# Mutating a nanobody against prophage integrase IntS

A single tyrosine stands among many charged side chains at the site examined here, a surface of strands, helices and loops on the prophage integrase IntS from Enterobacterales. The binder is a nanobody of 122 residues.

Target sequence, possibly one domain of the protein: MALSDVKVRSAKPEAKAYKLTDGEGMVLLVHPNGSKYWRLRYRFGGKEKMLALGKYPEVSLADARARRDEARKLLANGVDPSENKKAVKVEQEQEAITLK

Starting nanobody: QVQLVESGGGLVQPGGSLRLSCAASGFSFIFAAMGWYRQAPGKQRELVARFIFPSSTNYADSVKGRFTISGDNAKNTVYLQMNSLKPEDTAVYYCNARLVGDDDDDDVYDYWGQGTQVTVSS

Predicted starting complex, target first:
Amino acid sequence: MALSDVKVRSAKPEAKAYKLTDGEGMVLLVHPNGSKYWRLRYRFGGKEKMLALGKYPEVSLADARARRDEARKLLANGVDPSENKKAVKVEQEQEAITLK
Amino acid sequence: QVQLVESGGGLVQPGGSLRLSCAASGFSFIFAAMGWYRQAPGKQRELVARFIFPSSTNYADSVKGRFTISGDNAKNTVYLQMNSLKPEDTAVYYCNARLVGDDDDDDVYDYWGQGTQVTVSS
Repeated sequence: MALSDVKVRSAKPEAKAYKLTDGEGMVLLVHPNGSKYWRLRYRFGGKEKMLALGKYPEVSLADARARRDEARKLLANGVDPSENKKAVKVEQEQEAITLK
Repeated sequence: QVQLVESGGGLVQPGGSLRLSCAASGFSFIFAAMGWYRQAPGKQRELVARFIFPSSTNYADSVKGRFTISGDNAKNTVYLQMNSLKPEDTAVYYCNARLVGDDDDDDVYDYWGQGTQVTVSS
């Protein structure tokens, strides 16, 4: 069942980290210290992966869903959102003429 | 590798305008909390503006109505439009990116640019 703002705000920390499901692969990770993190579970290249979408309340439920949707658009186009998040590769070949 | 490169600083008269740019590489800013901070001589670094994709913004009280933060997804760049500049806006302006770790990592990572000088003086 999808999360609500009330459910997200009222989620209490427990002895172990736990996850609350929103939908379309997104979960709220509730850390024992009370921190709440947005995560997207997805599959890419036959592997299950997880993308961090931000930290509640800095990133709201609505903003997290928008970020999930952008990540899912990347997936639909065959792009791993974790790689898109991490790095744009330096264009080493174009710089080779001026380097070594 | 994560890089933040600021530009657009300079010398301007009171009442003038400047537009700062922060070009991000090594990550997509749409998954970060992006911010502009400033530090005047002898003062602590302070938050000026924050942008949370797709639309959330937050401003220091001292700049509300004068400064606007925005993002351009296609260029992976965040801007700070600074209008009605005052001498007290003189500072080094720093871009910040705050990223949450992937997988089971719950750490928060802050990345900083080298800063760009803004000087408001007649």

All structures and binding outcomes here are computed predictions, not measurements. Each step mutates the working design, meaning the best one so far. Residues are numbered sequentially along each chain, without an antibody numbering scheme, and every mutation is in the binder.

## Step 1. P54Y

Consider P54Y, in CDR2. The starting design has no reliable placement on the target, so Pro54 has no assignable contacts. Predicted affinity is lowered. The variant cannot be placed either, leaving no structural explanation, and Pro54 stays.

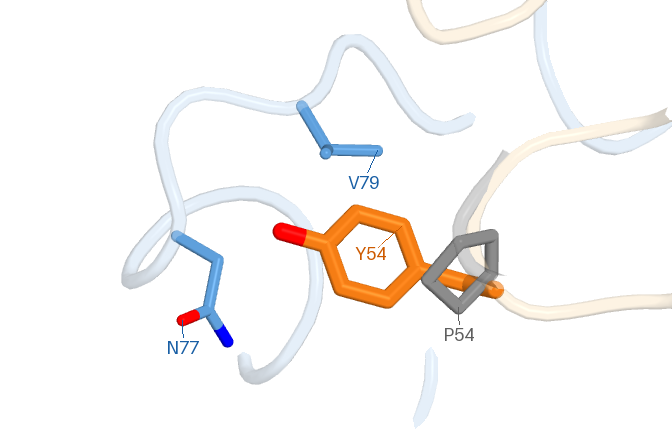
P54Y near target Asn77 and Val79, with the earlier binder overlaid on the new pose (old side chain gray, new one orange, target residues blue). These views use one predicted model apiece and draw its polar contacts as dashes; a bond that most other predictions lack is treated as absent in the text.

## Step 2. A32G, V100L and D102G

A32G lies in CDR1, and V100L and D102G in CDR3, all still without known partners. Predicted affinity after these mutations is essentially unchanged. The binding mode remains undefined, so the result says little about any of the positions, and the starting design continues.

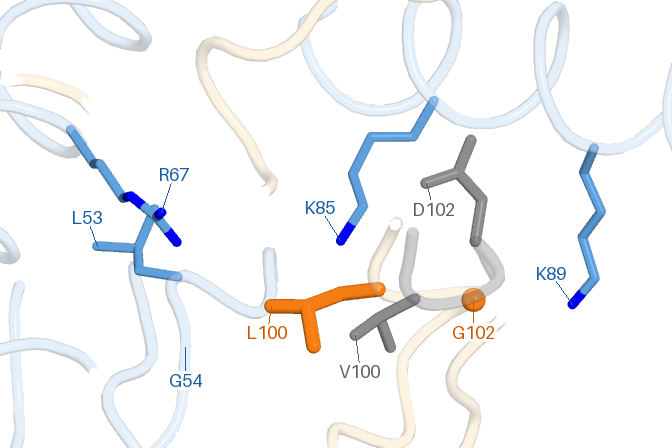
D102G and V100L near target Leu53, Gly54, Arg67, Lys85 and Lys89, with the earlier binder overlaid on the new pose.

## Step 3. D106L

Asp106, also without defined contacts, belongs to a run of aspartates in CDR3. D106L, compared with the working design, is predicted to enhance affinity greatly. A well-defined complex appears, with binder Leu106 resting against target Leu29, Tyr37 and Arg39. These strand residues offer an aliphatic group, an aromatic ring and an arginine's hydrocarbon stem, a surface that probably suits leucine better than a carboxylate that is costly to strip of water. D106L enters the working design.

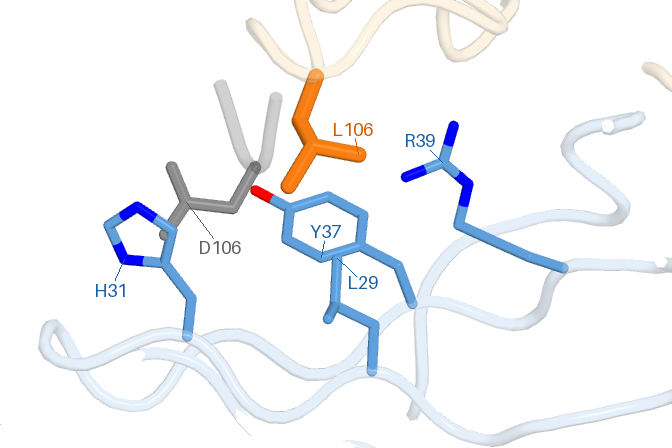
D106L beside target Leu29, His31, Tyr37 and Arg39.

## Step 4. D102A

D102A shortens binder Asp102, which forms a salt bridge with target Lys85, hydrogen-bonds to the Ala52 backbone and lies against Leu51, while its own backbone bonds to Arg39. The variant is predicted to bind much worse and loses its defined pose. Alanine can supply neither the charge nor the side-chain hydrogen bond, which suggests that these help anchor CDR3. Asp102 stays.

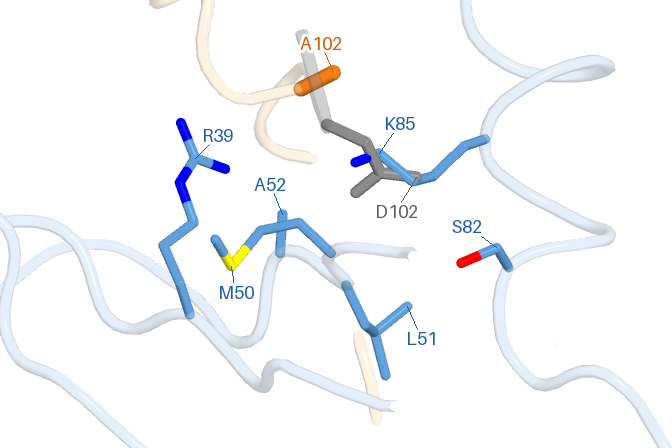
D102A among target Arg39, Met50, Leu51, Ala52, Ser82 and Lys85.

## Step 5. S28P

S28P alters a CDR1 serine that only grazes target Asn84. With it installed, the nanobody is expected to be a far inferior binder, and no reliable complex emerges. So faint a contact hardly explains the loss. Proline restricts the backbone and removes its amide hydrogen, so a distorted CDR1 is the more plausible cause. The mutation is dropped.

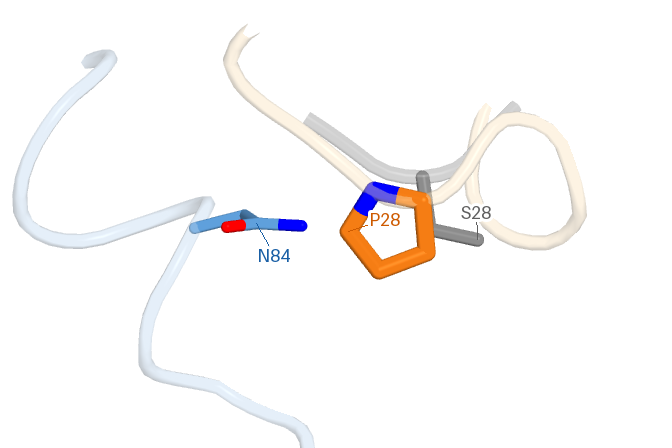
S28P near target Asn84, with the variant overlaid on the earlier pose.

## Step 6. D102S

Consider D102S, at the binder aspartate that engages target Arg39, Leu51, Ala52 and Lys85. Relative to the working design, predicted affinity is lowered. Ser102 keeps only the hydrogen bond to the Ala52 backbone. Elsewhere, binder Phe27 meets target Asn84, but binder Arg50 loses its salt bridge to Glu58. The hydroxyl may explain why serine costs less than alanine, while the full interaction seems to need the carboxylate. Asp102 is retained.

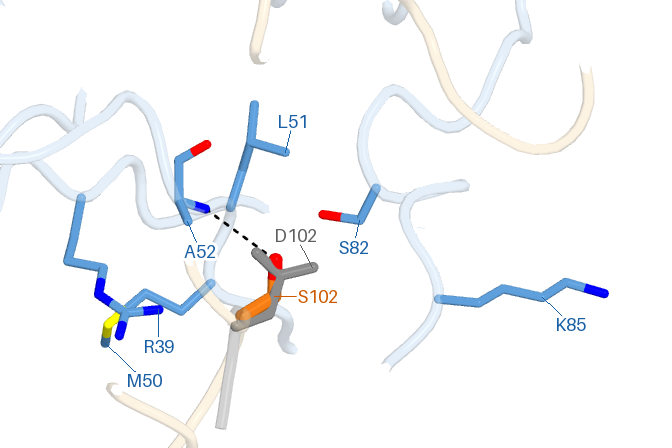
D102S among target Arg39, Met50, Leu51, Ala52, Ser82 and Lys85.

## Step 7. P54T

P54T replaces the binder proline that now sits against target Asp63 and Ala66. Modeled affinity after the mutation is sharply reduced, and the pose becomes uncertain. Proline probably both shapes CDR2 and presents a compact ring to this helix, a pair of roles that threonine cannot reproduce. Pro54 stays.

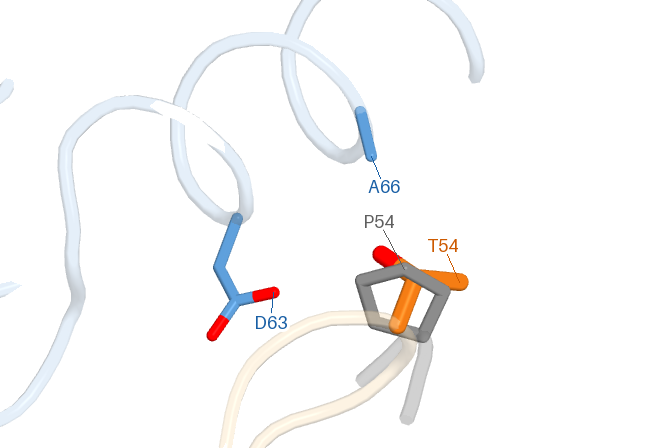
P54T near target Asp63 and Ala66, with the variant overlaid on the earlier pose.

## Step 8. S28T, F53S and Y109Q

Binder Ser28 brushes target Asn84, Phe53 leans on Glu70, and Tyr109 contacts Gln92. Together, S28T, F53S and Y109Q are predicted to reduce affinity greatly. The variant has no dependable placement. Removing aromatic surface from both CDR2 and CDR3 is a plausible cause, but the mutations cannot be judged separately, and none is kept.

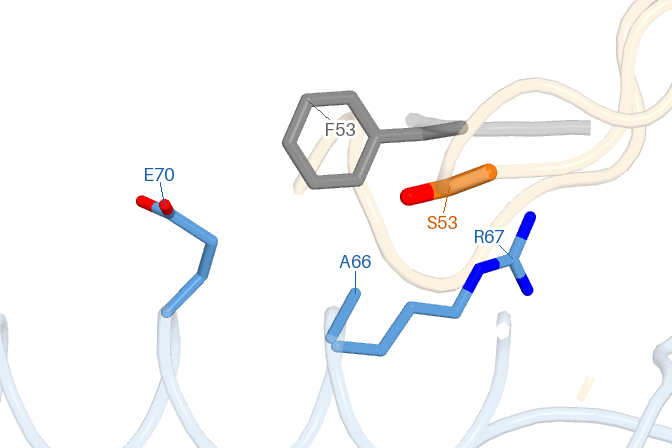
F53S near target Ala66, Arg67 and Glu70, with the variant overlaid on the earlier pose.

## Step 9. V100E

V100E changes a CDR3 valine that contacts target Tyr37, Ala52 and Gly54 and bonds through its backbone to Lys85. The variant is predicted to bind better. Glu100 keeps the Gly54 and Lys85 interactions and reaches Lys55, hydrogen-bonding to its backbone. Binder Asp105 gains a backbone bond to target Arg39, while Leu106 leaves Leu29. The longer, acidic side chain appears to trade some nonpolar contact for a polar one on a generally basic surface. V100E joins the working design.

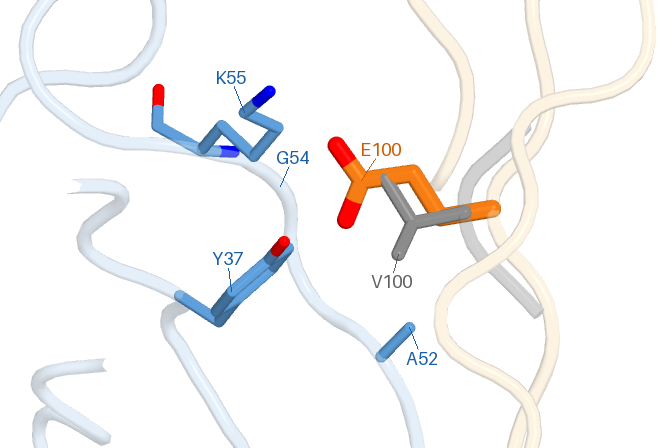
V100E beside target Tyr37, Ala52, Gly54 and Lys55.

## Step 10. I30T, F31M and D105T

Binder Ile30 touches target Glu70 and bonds through its backbone to Arg67. Phe31 nestles among Leu51, Leu53, Arg67, Ala71, Leu74 and Pro81, and Asp105 pairs with Lys89 besides its backbone bond to Arg39. With I30T, F31M and D105T installed, the nanobody is expected to be a far inferior binder.

Thr30 preserves the earlier contacts, but Met31 reaches only Glu70 and Ala71, and Thr105 has no stable partner. Binder Glu100 shifts from target Lys55 to Arg39. The vacated hydrophobic pocket and the lost salt bridge to Lys89 are likely contributors, though neither is isolated. The set is discarded.

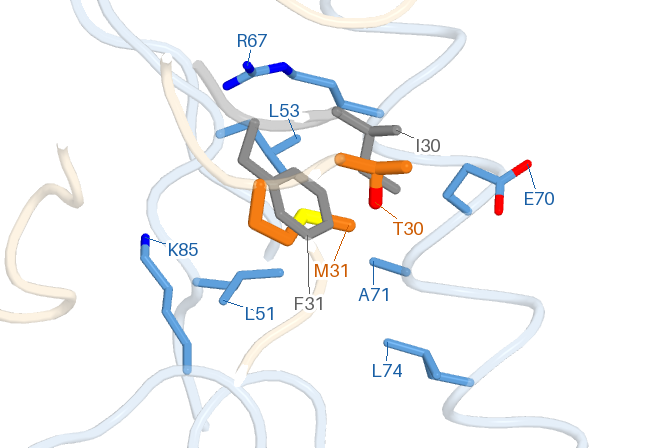
F31M and I30T among target Leu51, Leu53, Arg67, Glu70, Ala71, Leu74 and Lys85.

## Step 11. I30W

Consider I30W, which enlarges the binder residue contacting target Arg67 and Glu70. Predicted affinity is lowered. Trp30 spreads across Arg67, Glu70, Ala71 and Leu74, but its backbone bond to Arg67 is gone, and binder Phe31 loses Leu53, Arg67 and Ala71. The indole seems to compete with its neighbor for the same space, and new hydrogen bonds from binder Ser55 and Glu100 do not compensate. Ile30 stays.

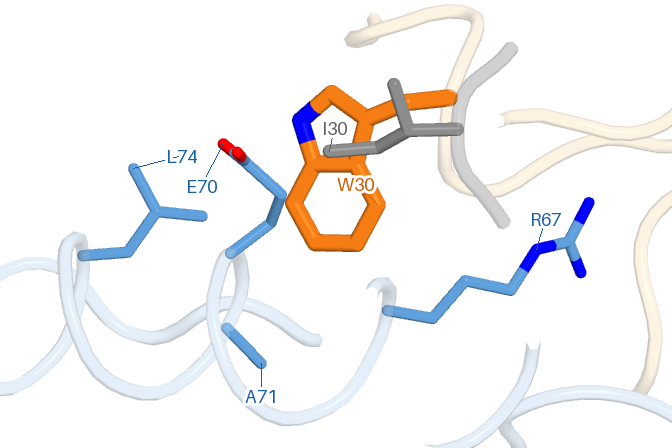
I30W beside target Arg67, Glu70, Ala71 and Leu74.

## Step 12. P54L, E100Q and L106V

Binder Pro54 rests on target Asp63 and Ala66, Glu100 engages Gly54, Lys55 and Lys85, and Leu106 lies against Tyr37. Predicted affinity after P54L, E100Q and L106V is greatly reduced. Leu54 merely skims the helix, Gln100 moves to Tyr37 and Ala52, and Val106 meets His31 and Tyr37. The hydrogen bonds from binder Ile30 to target Arg67 and from binder Ser56 to target Asp63 disappear. Loosening along the helix would agree with the earlier proline replacements, but any of these mutations may contribute. None is carried forward.

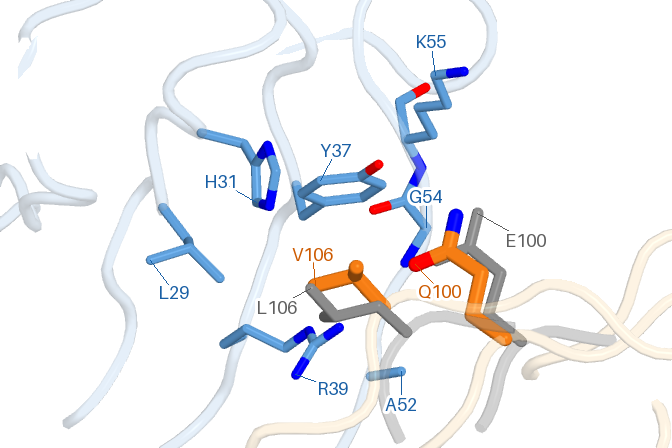
E100Q and L106V among target Leu29, His31, Tyr37, Arg39, Ala52, Gly54 and Lys55.

## Step 13. G26I

Binder Gly26, in CDR1, makes only glancing contact with target Asn84 and Val88. G26I, compared with the working design, is predicted to leave affinity about where it was. Ile26 settles against Val88, a chemically reasonable pairing that is perhaps too peripheral to add much. The working design is unchanged.

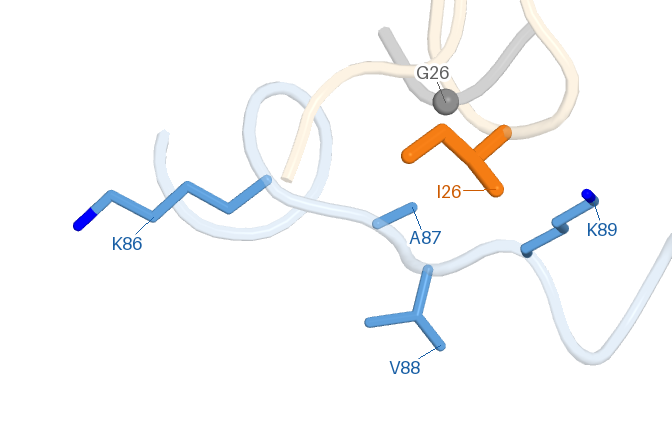
G26I beside target Lys86, Ala87, Val88 and Lys89.

## Step 14. F53Y

F53Y adds a hydroxyl to the binder ring that leans on target Glu70, at a position whose backbone bonds to Arg67. The variant is predicted to bind about as well. Tyr53 retains both interactions and adds a hydrogen bond to Glu70. That bond probably just replaces bonds to water, giving little net gain. Phe53 stays.

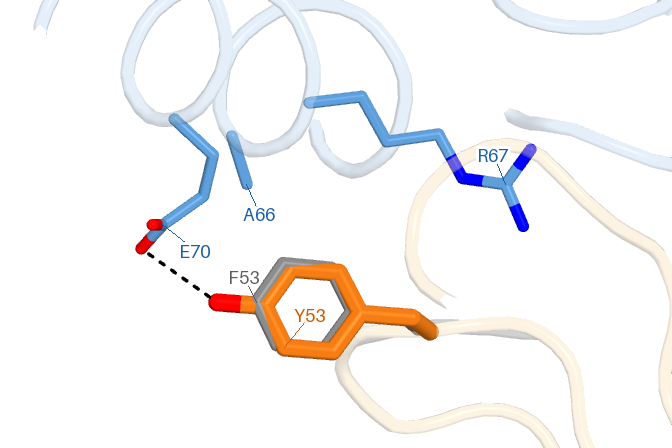
F53Y beside target Ala66, Arg67 and Glu70.

## Step 15. D105E

D105E lengthens the binder aspartate that forms a salt bridge with target Lys89 and a backbone bond to Arg39. With it installed, the nanobody is expected to be an inferior binder. Glu105 loses both interactions and only brushes Arg39. Binder Glu100 also loses packing against target Lys55, although Leu106 gains His31. Since the charge is the same, side-chain geometry seems to matter here. Asp105 is retained.

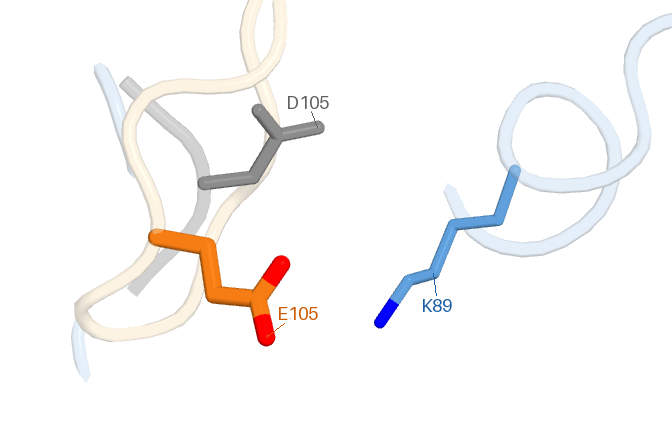
D105E near target Lys89.

## Step 16. F31S, F53L and D103M

Consider F31S, F53L and D103M together. Binder Phe31 fills the pocket around target Leu51 and Leu53, Phe53 contacts Arg67 and Glu70, and Asp103 hydrogen-bonds to Arg39 and the Met50 backbone. Predicted affinity is greatly lowered, and the complex is no longer well defined. Serine could not fill the pocket, nor could methionine replace the aspartate's side-chain bond, but the loss cannot be apportioned. All are rejected.

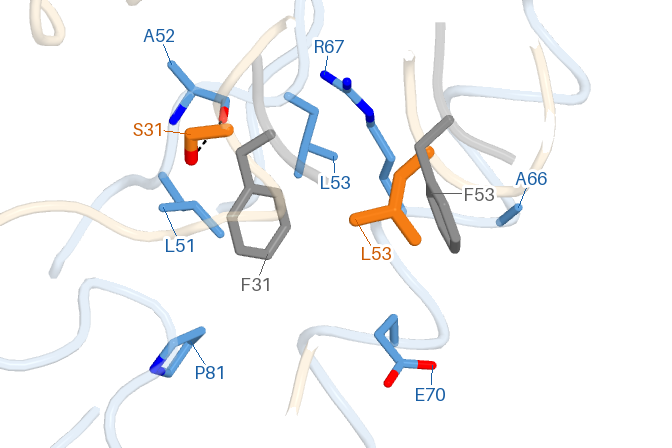
F31S and F53L among target Leu51, Ala52, Leu53, Ala66, Arg67, Glu70 and Pro81.

## Step 17. G26I, A33N and E100V

Binder Gly26 grazes target Asn84 and Val88, Ala33 grazes Glu58, and Glu100 engages Gly54, Lys55 and Lys85. Predicted affinity after G26I, A33N and E100V is improved.

Asn33 lies against target Glu58 and hydrogen-bonds to both Glu58 and Arg67, as suits an amide that can donate and accept. Ile26 meets Lys89, and Val100 covers Tyr37, Ala52, Gly54 and Lys55. Binder Leu106 regains target Leu29, while Val2 loses Val88 and Asp105 loses its bond to Arg39. Because G26I alone was neutral and valine earlier trailed glutamate, A33N is the likeliest source of the gain, although it is never tested alone. All three mutations enter the working design.

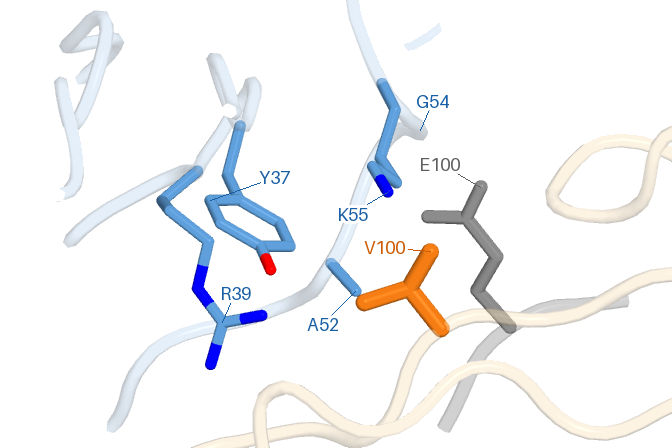
E100V beside target Tyr37, Arg39, Ala52, Gly54 and Lys55.

## Step 18. S55I

Binder Ser55, in CDR2, lightly touches target Asp63. S55I, compared with the working design, is predicted to reduce affinity greatly, and the variant has no trustworthy pose. The old contact does not explain so large an effect. A branched, nonpolar side chain may crowd the carboxylate or strain the turn beside binder Pro54. Ser55 stays.

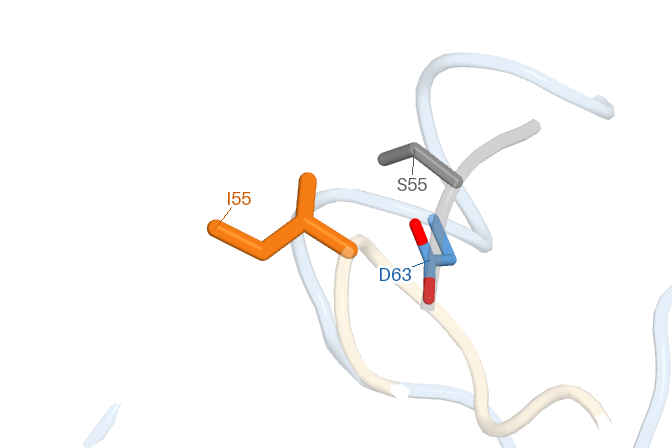
S55I near target Asp63, with the variant overlaid on the earlier pose.

## Step 19. S28Q

S28Q extends the binder serine at the fringe of target Asn84. The variant is predicted to bind about as well. Gln28 contacts Asn84 more fully, and binder Asp102 gains packing against target Lys85, without evident benefit. Tolerance of glutamine supports the idea that proline failed here through its backbone constraint. The mutation is not adopted.

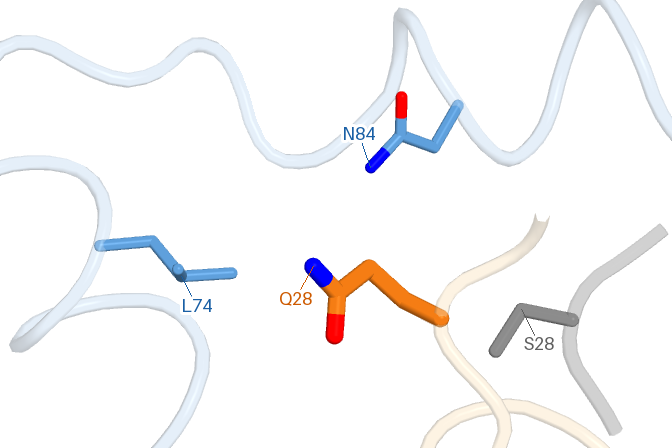
S28Q near target Leu74 and Asn84.

## The best design

The design from step 17 is the best overall, with a confidently modeled interface and far better predicted binding than the start. It carries G26I, A33N and D106L, with position 100 back at its original valine.

Final sequence: QVQLVESGGGLVQPGGSLRLSCAASIFSFIFANMGWYRQAPGKQRELVARFIFPSSTNYADSVKGRFTISGDNAKNTVYLQMNSLKPEDTAVYYCNARLVGDDDDLDVYDYWGQGTQVTVSS

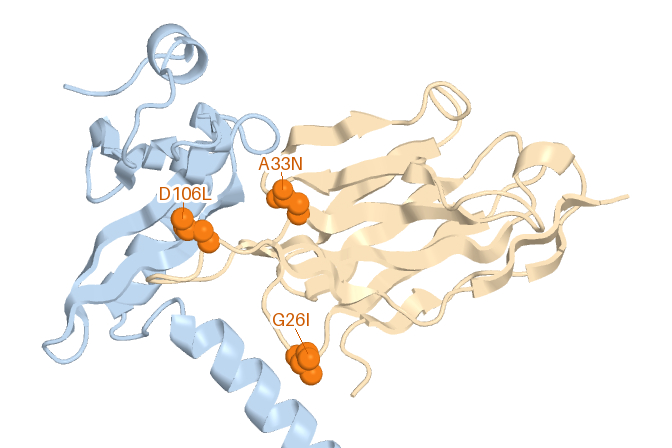
The final complex, with the target pale blue, the binder pale orange and side chains that differ from the start as orange spheres.

## What the target wants

On the target's strands, the predictions favor leucine at binder position 106, against Tyr37 and Leu29, and an aspartate at 102 that links the Ala52 backbone to Lys85. Binder Gly101 and Asp103 add hydrogen bonds to target Arg39, and Asp103 also to Met50. Position 100 accommodates valine or glutamate, and aspartate is preferred to glutamate at 105.

Toward the helices, the favored binder places Phe31 in the hydrophobic pocket of target Leu51, Leu53, Ala71 and Leu74, and Pro54 against Asp63 and Ala66. Position 53 takes either phenylalanine or tyrosine beside target Glu70. Polar partners complete the interface: binder Asn33 bridges target Glu58 and Arg67, Arg50 pairs with Glu58, and Ser56 bonds to Asp63.

The predictions disfavor aspartate at binder position 106, loss of the carboxylate at 102, tryptophan at 30, proline at 28, isoleucine at 55 and replacement of Pro54. Extra contacts at the rim, from position 26 or 28, bring little predicted gain on their own.